Mutating a minibinder against an ABM domain protein from Pleosporales

The binder covered a largely helical surface of its target, an ABM domain-containing protein from Pleosporales. One stretch of that surface was rich in acidic side chains, and beside it lay a row of hydrophobic ones with polar neighbors. The 83-residue minibinder met both mainly with its first helix. Every structure and every effect on binding described here was computed, not measured.

Target sequence: MADSAEHVTLWCILVPCLGKEDNLREALLDLAKTVKEVESECLEYQVIESNRTPDGMPKTSFYLLERWTNESALEKHSKRDWLAIHHNLLSTEQLLVGEESIQPVKIIGGFGARSIVEAANSSN

Starting binder: MEEVKAIYKEGNVIELEFENEEERHQFVRRFHRFLIRLAATNKHTHIMSYIKDMFAYGNRLIFDAYDTEGARKFLKFILEFLQ

At the start, binder H32, L35 and I36 lay against target I85, while R24, R29 and R33 formed salt bridges with target E93, E26 and D30, respectively. Each design was built on the best one so far, called the template, and compared with it. All mutations were in the binder.

The first design carried E21T + A39I, both in the first helix. E21 had grazed target K20, and A39 had lain at the edge of target D81, W82 and I85. Predicted binding was much weaker. I39 packed against W82 and T21 brushed target E93, but binder H25 and H32 each lost a hydrogen bond. The new packing may have unsettled the helix, though neither mutation could be blamed separately.

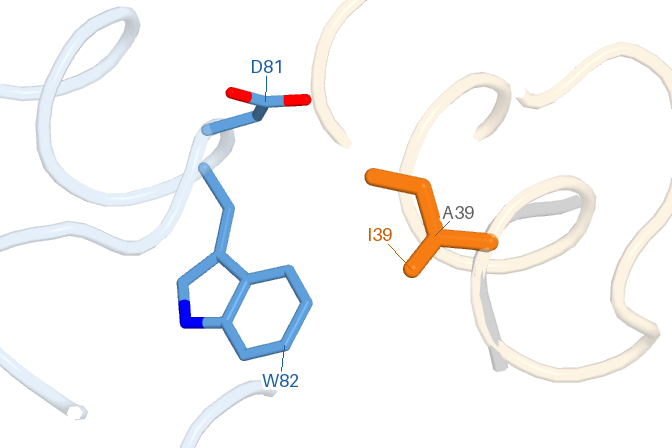
A39I near target D81 and W82, with the old binder overlaid on the new pose, the old side chain gray, the new one orange and target residues blue. Only one of the repeated predictions is pictured each time, with dashes for its possible hydrogen bonds; some don't hold up in repeat predictions, and the text doesn't count them.

E21L changed only the glutamate that grazed target K20. This design was inferior by the score. Leucine made no lasting contact with the target, so the loss may reflect a weak attraction to the lysine that an uncharged side chain could not supply.

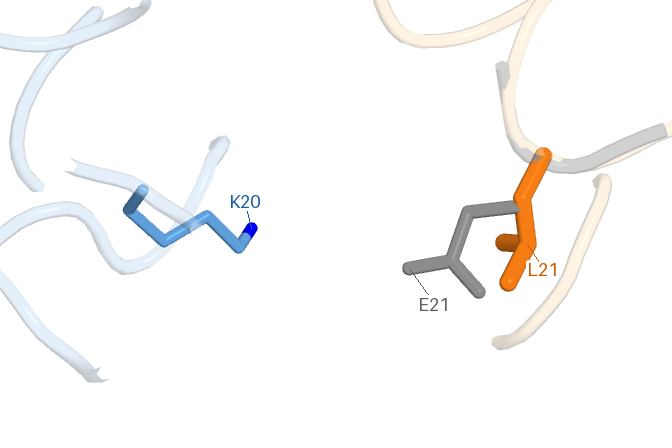
E21L beside target K20.

Next came H32Q + T45E. H32 had packed against target I85, N88 and L89 and hydrogen-bonded to N88 and the L89 backbone, while T45, in a loop, had no steady contact. Predicted binding became far weaker. The binder shifted, and Q32 lay against target W82 and I85, bonding to the W82 backbone, while E45 stayed free. Losing the histidine's bonds could explain the shift, although the two mutations were not separated.

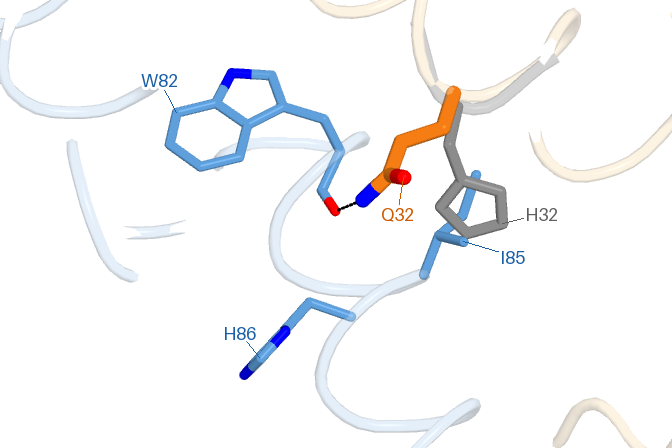
H32Q with target W82, I85 and H86, the old binder overlaid on the new pose.

E21R + A39R placed arginines at two marginal positions, one near target K20 and the other near target D81, W82 and I85. The pair was inferior by the score. R39 formed a salt bridge with D81, R21 found no partner, and binder I36 lost its packing on target H86. Whatever the new bridge contributed, it apparently did not offset the other changes.

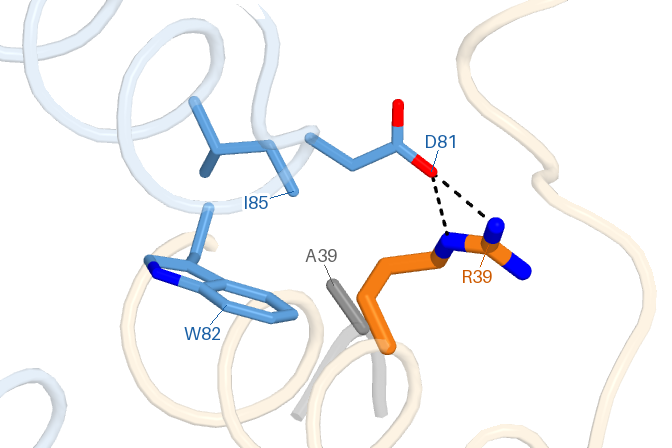
A39R with target D81, W82 and I85.

M1S replaced the binder's first residue, which had no regular contact with the target. Predicted binding was essentially unchanged, and the template was retained. Serine also stayed clear of the target, as one might expect so far from the interface.

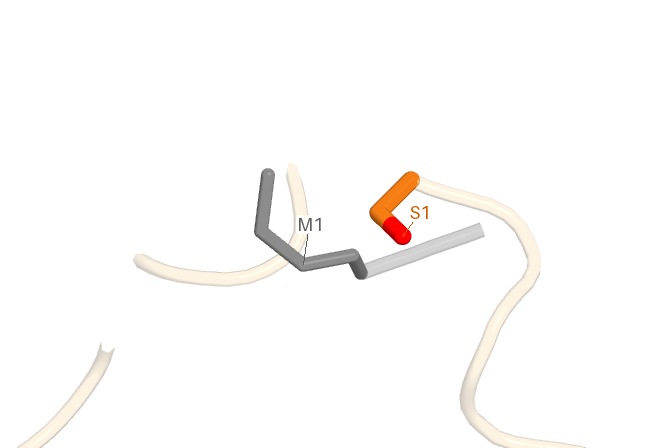
M1S, with no target residue near enough to draw.

With H32Y, a larger ring replaced the histidine that sat against target I85, N88 and L89. The result was weaker predicted binding. Tyrosine kept that packing and the hydrogen bond to N88, but not the bond to the L89 backbone, and binder M54 came off target T92. The site seemed to need histidine's particular size and bonding geometry.

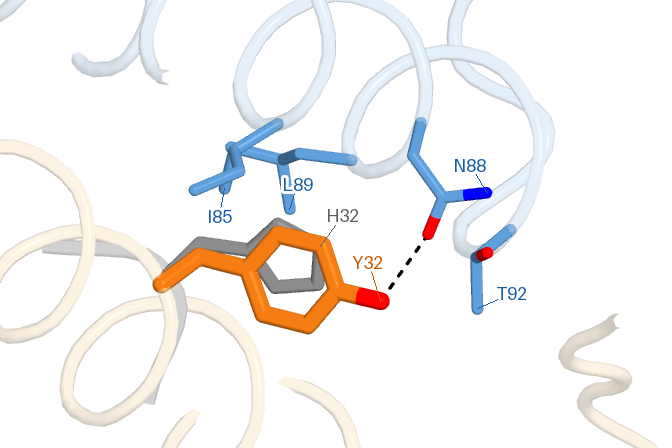
H32Y among target I85, N88, L89 and T92.

H46N altered a loop residue that had no stable contact with the target. Predicted binding was stronger, and this design became the template. N46 packed against target D81 and I85. Its small amide probably let the loop settle against a partly polar, partly hydrophobic spot that histidine had left unused.

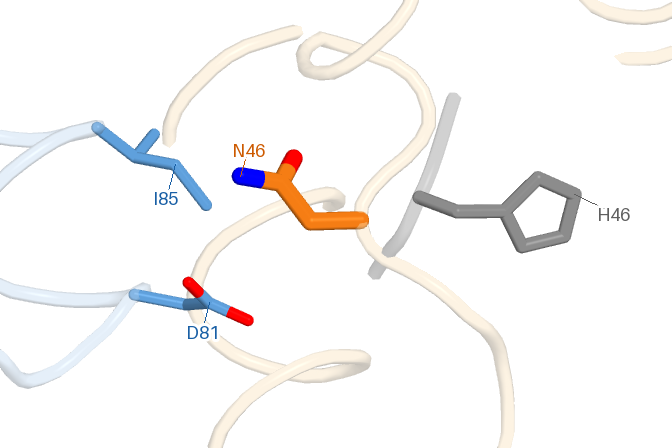
H46N next to target D81 and I85.

N46T then exchanged that asparagine, resting on target D81 and I85, for threonine. It proved inferior by the score. T46 held neither contact, and binder A39 lost its packing on target W82. Being small and polar was evidently not enough, perhaps because threonine branches close to the backbone.

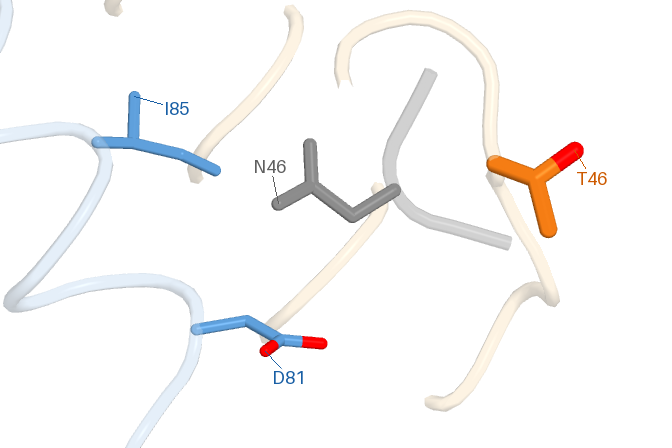
N46T with target D81 and I85.

In the first helix, H25Y replaced a histidine that packed on and hydrogen-bonded to target E93. Predicted binding stayed about level, so the mutation was not kept. Y25 packed on target N23 and E93 and bonded to N23 instead, which looked like an even trade.

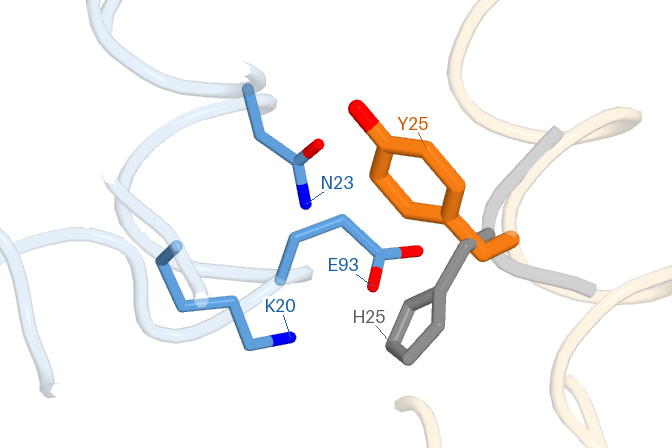
H25Y with target K20, N23 and E93.

N46V put a hydrophobic residue where asparagine touched target D81 and I85. Predicted binding was much weaker. Like threonine, valine failed to hold the target, and in both designs binder R33 lost a salt bridge with target E26. Both residues branch at the beta carbon, which may have disfavored the loop shape that asparagine allowed.

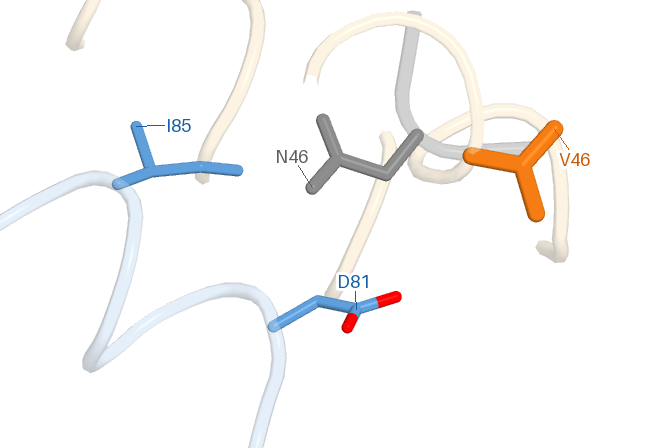
N46V with target D81 and I85.

Further along the loop, M48Y replaced a methionine that only skimmed target N88. By the score, this design was far inferior. Y48 packed on target I85 and N88 and hydrogen-bonded to N88, but binder H32 lost its bond to the backbone of target L89. The bulky ring may have gained its contacts at the histidine's expense.

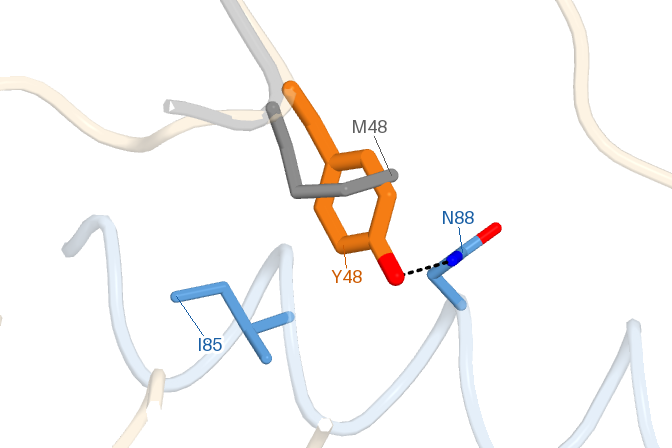
M48Y against target I85 and N88.

H25Y + M48L changed both the histidine bonded to target E93 and the methionine near target N88. Predicted binding grew stronger, and the pair entered the template. Y25 packed on target N23 and E93 and bonded to target E26, while L48 packed on I85 and N88. Since H25Y alone had been neutral, the gain probably came from leucine, by itself or together with Y25. It reached the same residues as Y48 had, with less bulk and without costing H32 its backbone bond.

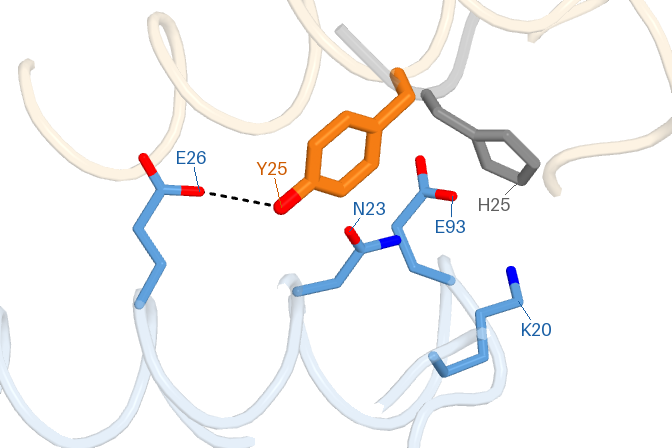
H25Y with target K20, N23, E26 and E93.

A40H + A56T involved two alanines: A40, in the first helix, packed on target V38, and A56, in the third strand, lay lightly against target T92, E93 and Q94. Much weaker predicted binding followed. H40 still packed on V38, and T56 only grazed T92 and E93. These contacts explained little, and either mutation could have been responsible.

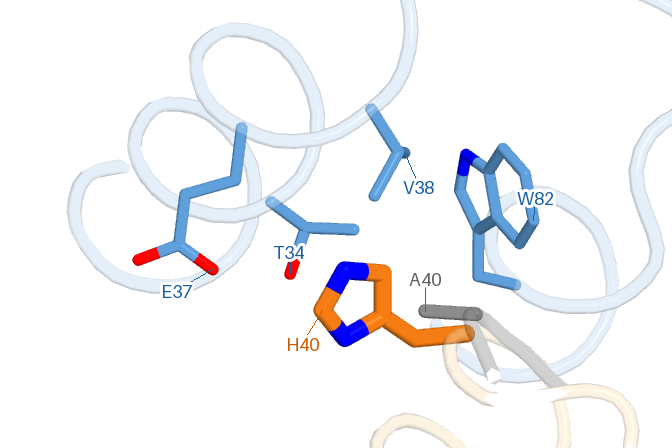
A40H with target T34, E37, V38 and W82.

R24Y substituted an aromatic ring for the arginine paired with target E93. The design was far inferior by the score. No reliable pose emerged, so its contacts could not be read. Tyrosine cannot form a salt bridge, and this one may have helped to position the binder.

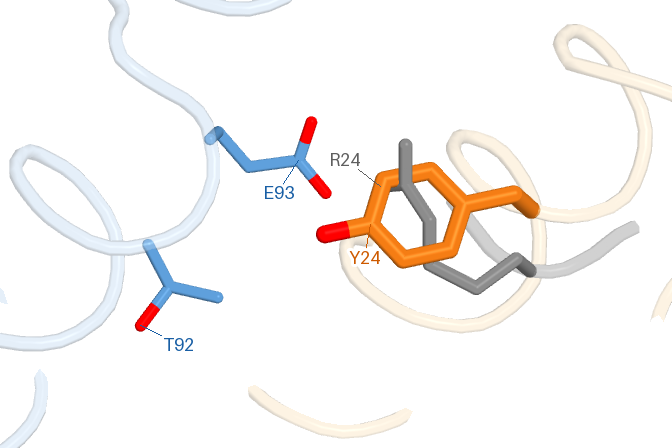
R24Y near target T92 and E93.

A40I enlarged the alanine on target V38. This gave stronger predicted binding and a new template. I40 packed on target W82 as well as V38, probably filling hydrophobic space that a methyl group could not. Elsewhere, the backbones of binder M54 and A56 gained hydrogen bonds to target T92, and binder R29 reached target L89, though H32 and I36 gave up some packing.

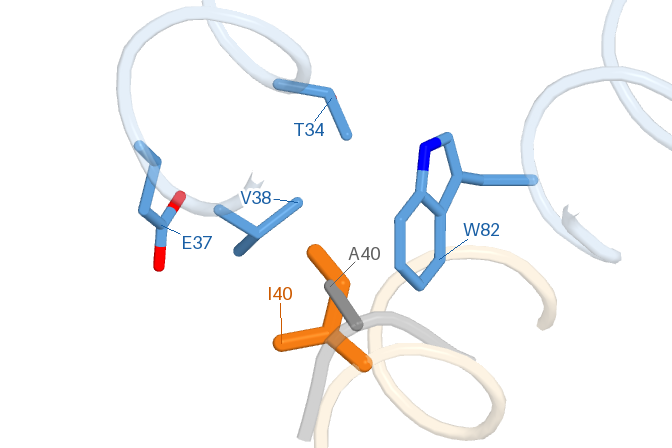
A40I with target T34, E37, V38 and W82.

R24E reversed the charge of the residue that bridged to target E93. Predicted binding was weaker. E24 sat near a like charge, and binder R33 lost its salt bridges to target E26 and D30. Taken with R24Y, this suggested that the position benefited from a positive charge.

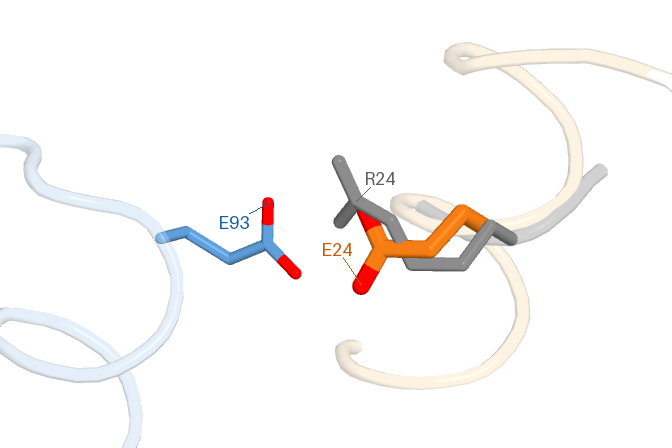
R24E facing target E93.

T45S + D64V changed a loop residue and one in the fourth strand, neither in steady contact with the target. The design was comparable by the score and was not adopted. Both new side chains also stayed off the target, which likely explains the indifference.

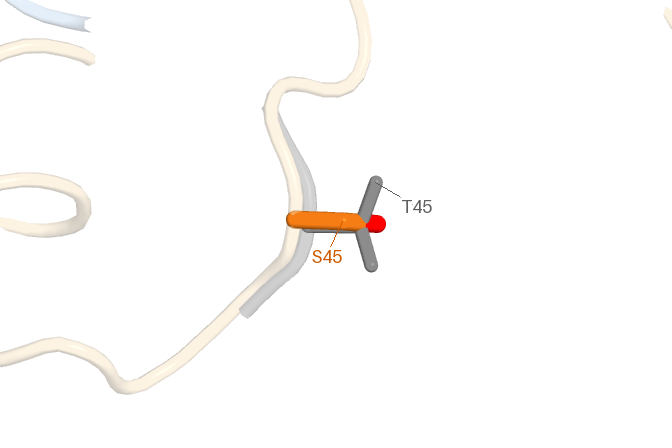
T45S, with no target residue within drawing range.

H32R replaced the histidine that packed on target I85 and L89 and bonded to N88 and the L89 backbone. Predicted binding came out far weaker. Arginine turned toward target A27 and D30, keeping L89 but abandoning I85 and both hydrogen bonds. It formed a salt bridge with D30 while binder R29 lost its own, so it seemingly just took over a neighbor's partner.

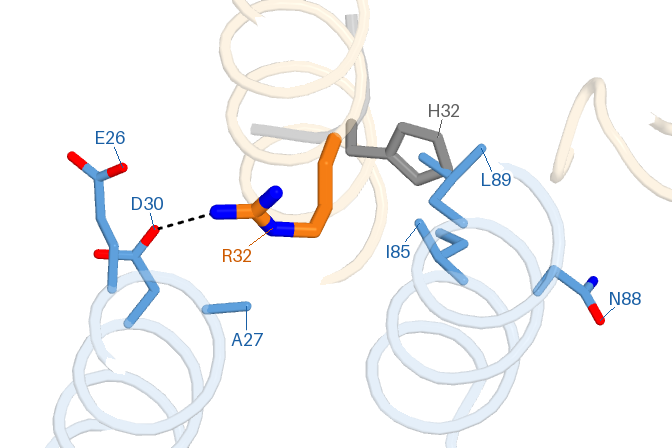
H32R with target E26, A27, D30, I85, N88 and L89.

V28T + H32S changed the valine packed on target E93 along with the same doubly bonded histidine. This combination was inferior by the score. T28 added a hydrogen bond to E93 and packing on target L89, but S32 touched only L89, and binder L48 lost target I85. Serine was probably too short to stand in for histidine, though its effect was not isolated.

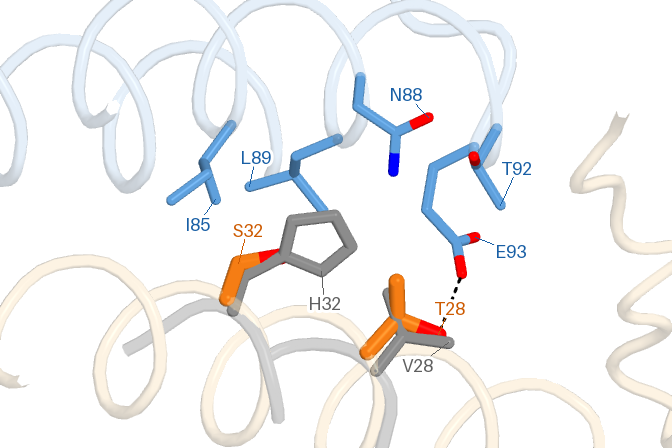
V28T + H32S with target I85, N88, L89, T92 and E93.

The best design overall carried H25Y + A40I + H46N + M48L. Its predicted binding was far stronger than that of the starting binder, and its interface was modelled with confidence.

Final binder: MEEVKAIYKEGNVIELEFENEEERYQFVRRFHRFLIRLAITNKHTNILSYIKDMFAYGNRLIFDAYDTEGARKFLKFILEFLQ

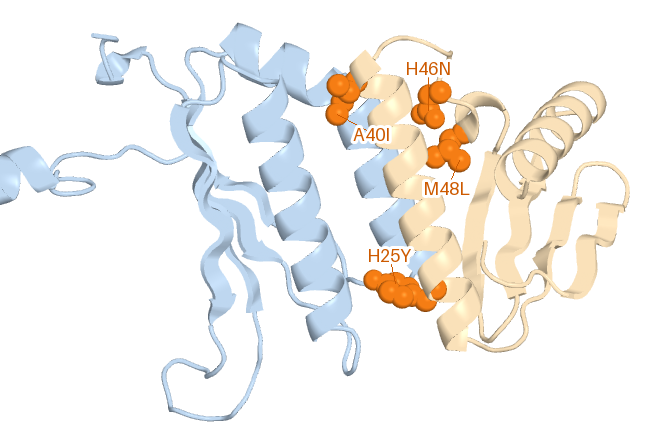
The whole final complex, with the target pale blue, the binder pale orange and side chains that differ from the start shown as orange spheres.

For this target, the predictions favored aliphatic side chains along the hydrophobic row: binder L35, I36 and L48 on target I85, and I40 on target V38 and W82. They favored histidine at binder position 32, bonded to target N88 and the L89 backbone, since every design that replaced it scored lower. Asparagine suited position 46, and either histidine or tyrosine served at 25. The acidic residues were matched by arginines, with binder R24 on target E93, R29 and R33 on target E26 and D30, and R37 on target E37. Binder V28 also packed on E93, and the strand backbone at 54 and 56 bonded to target T92 and Q94.

The predictions argued against removing the positive charge at binder position 24, beta-branched residues at 46, tyrosine at 48 and, less firmly, replacing E21. New contacts tended to pay off when they left the hydrogen bonds of H32 and the existing salt bridges in place.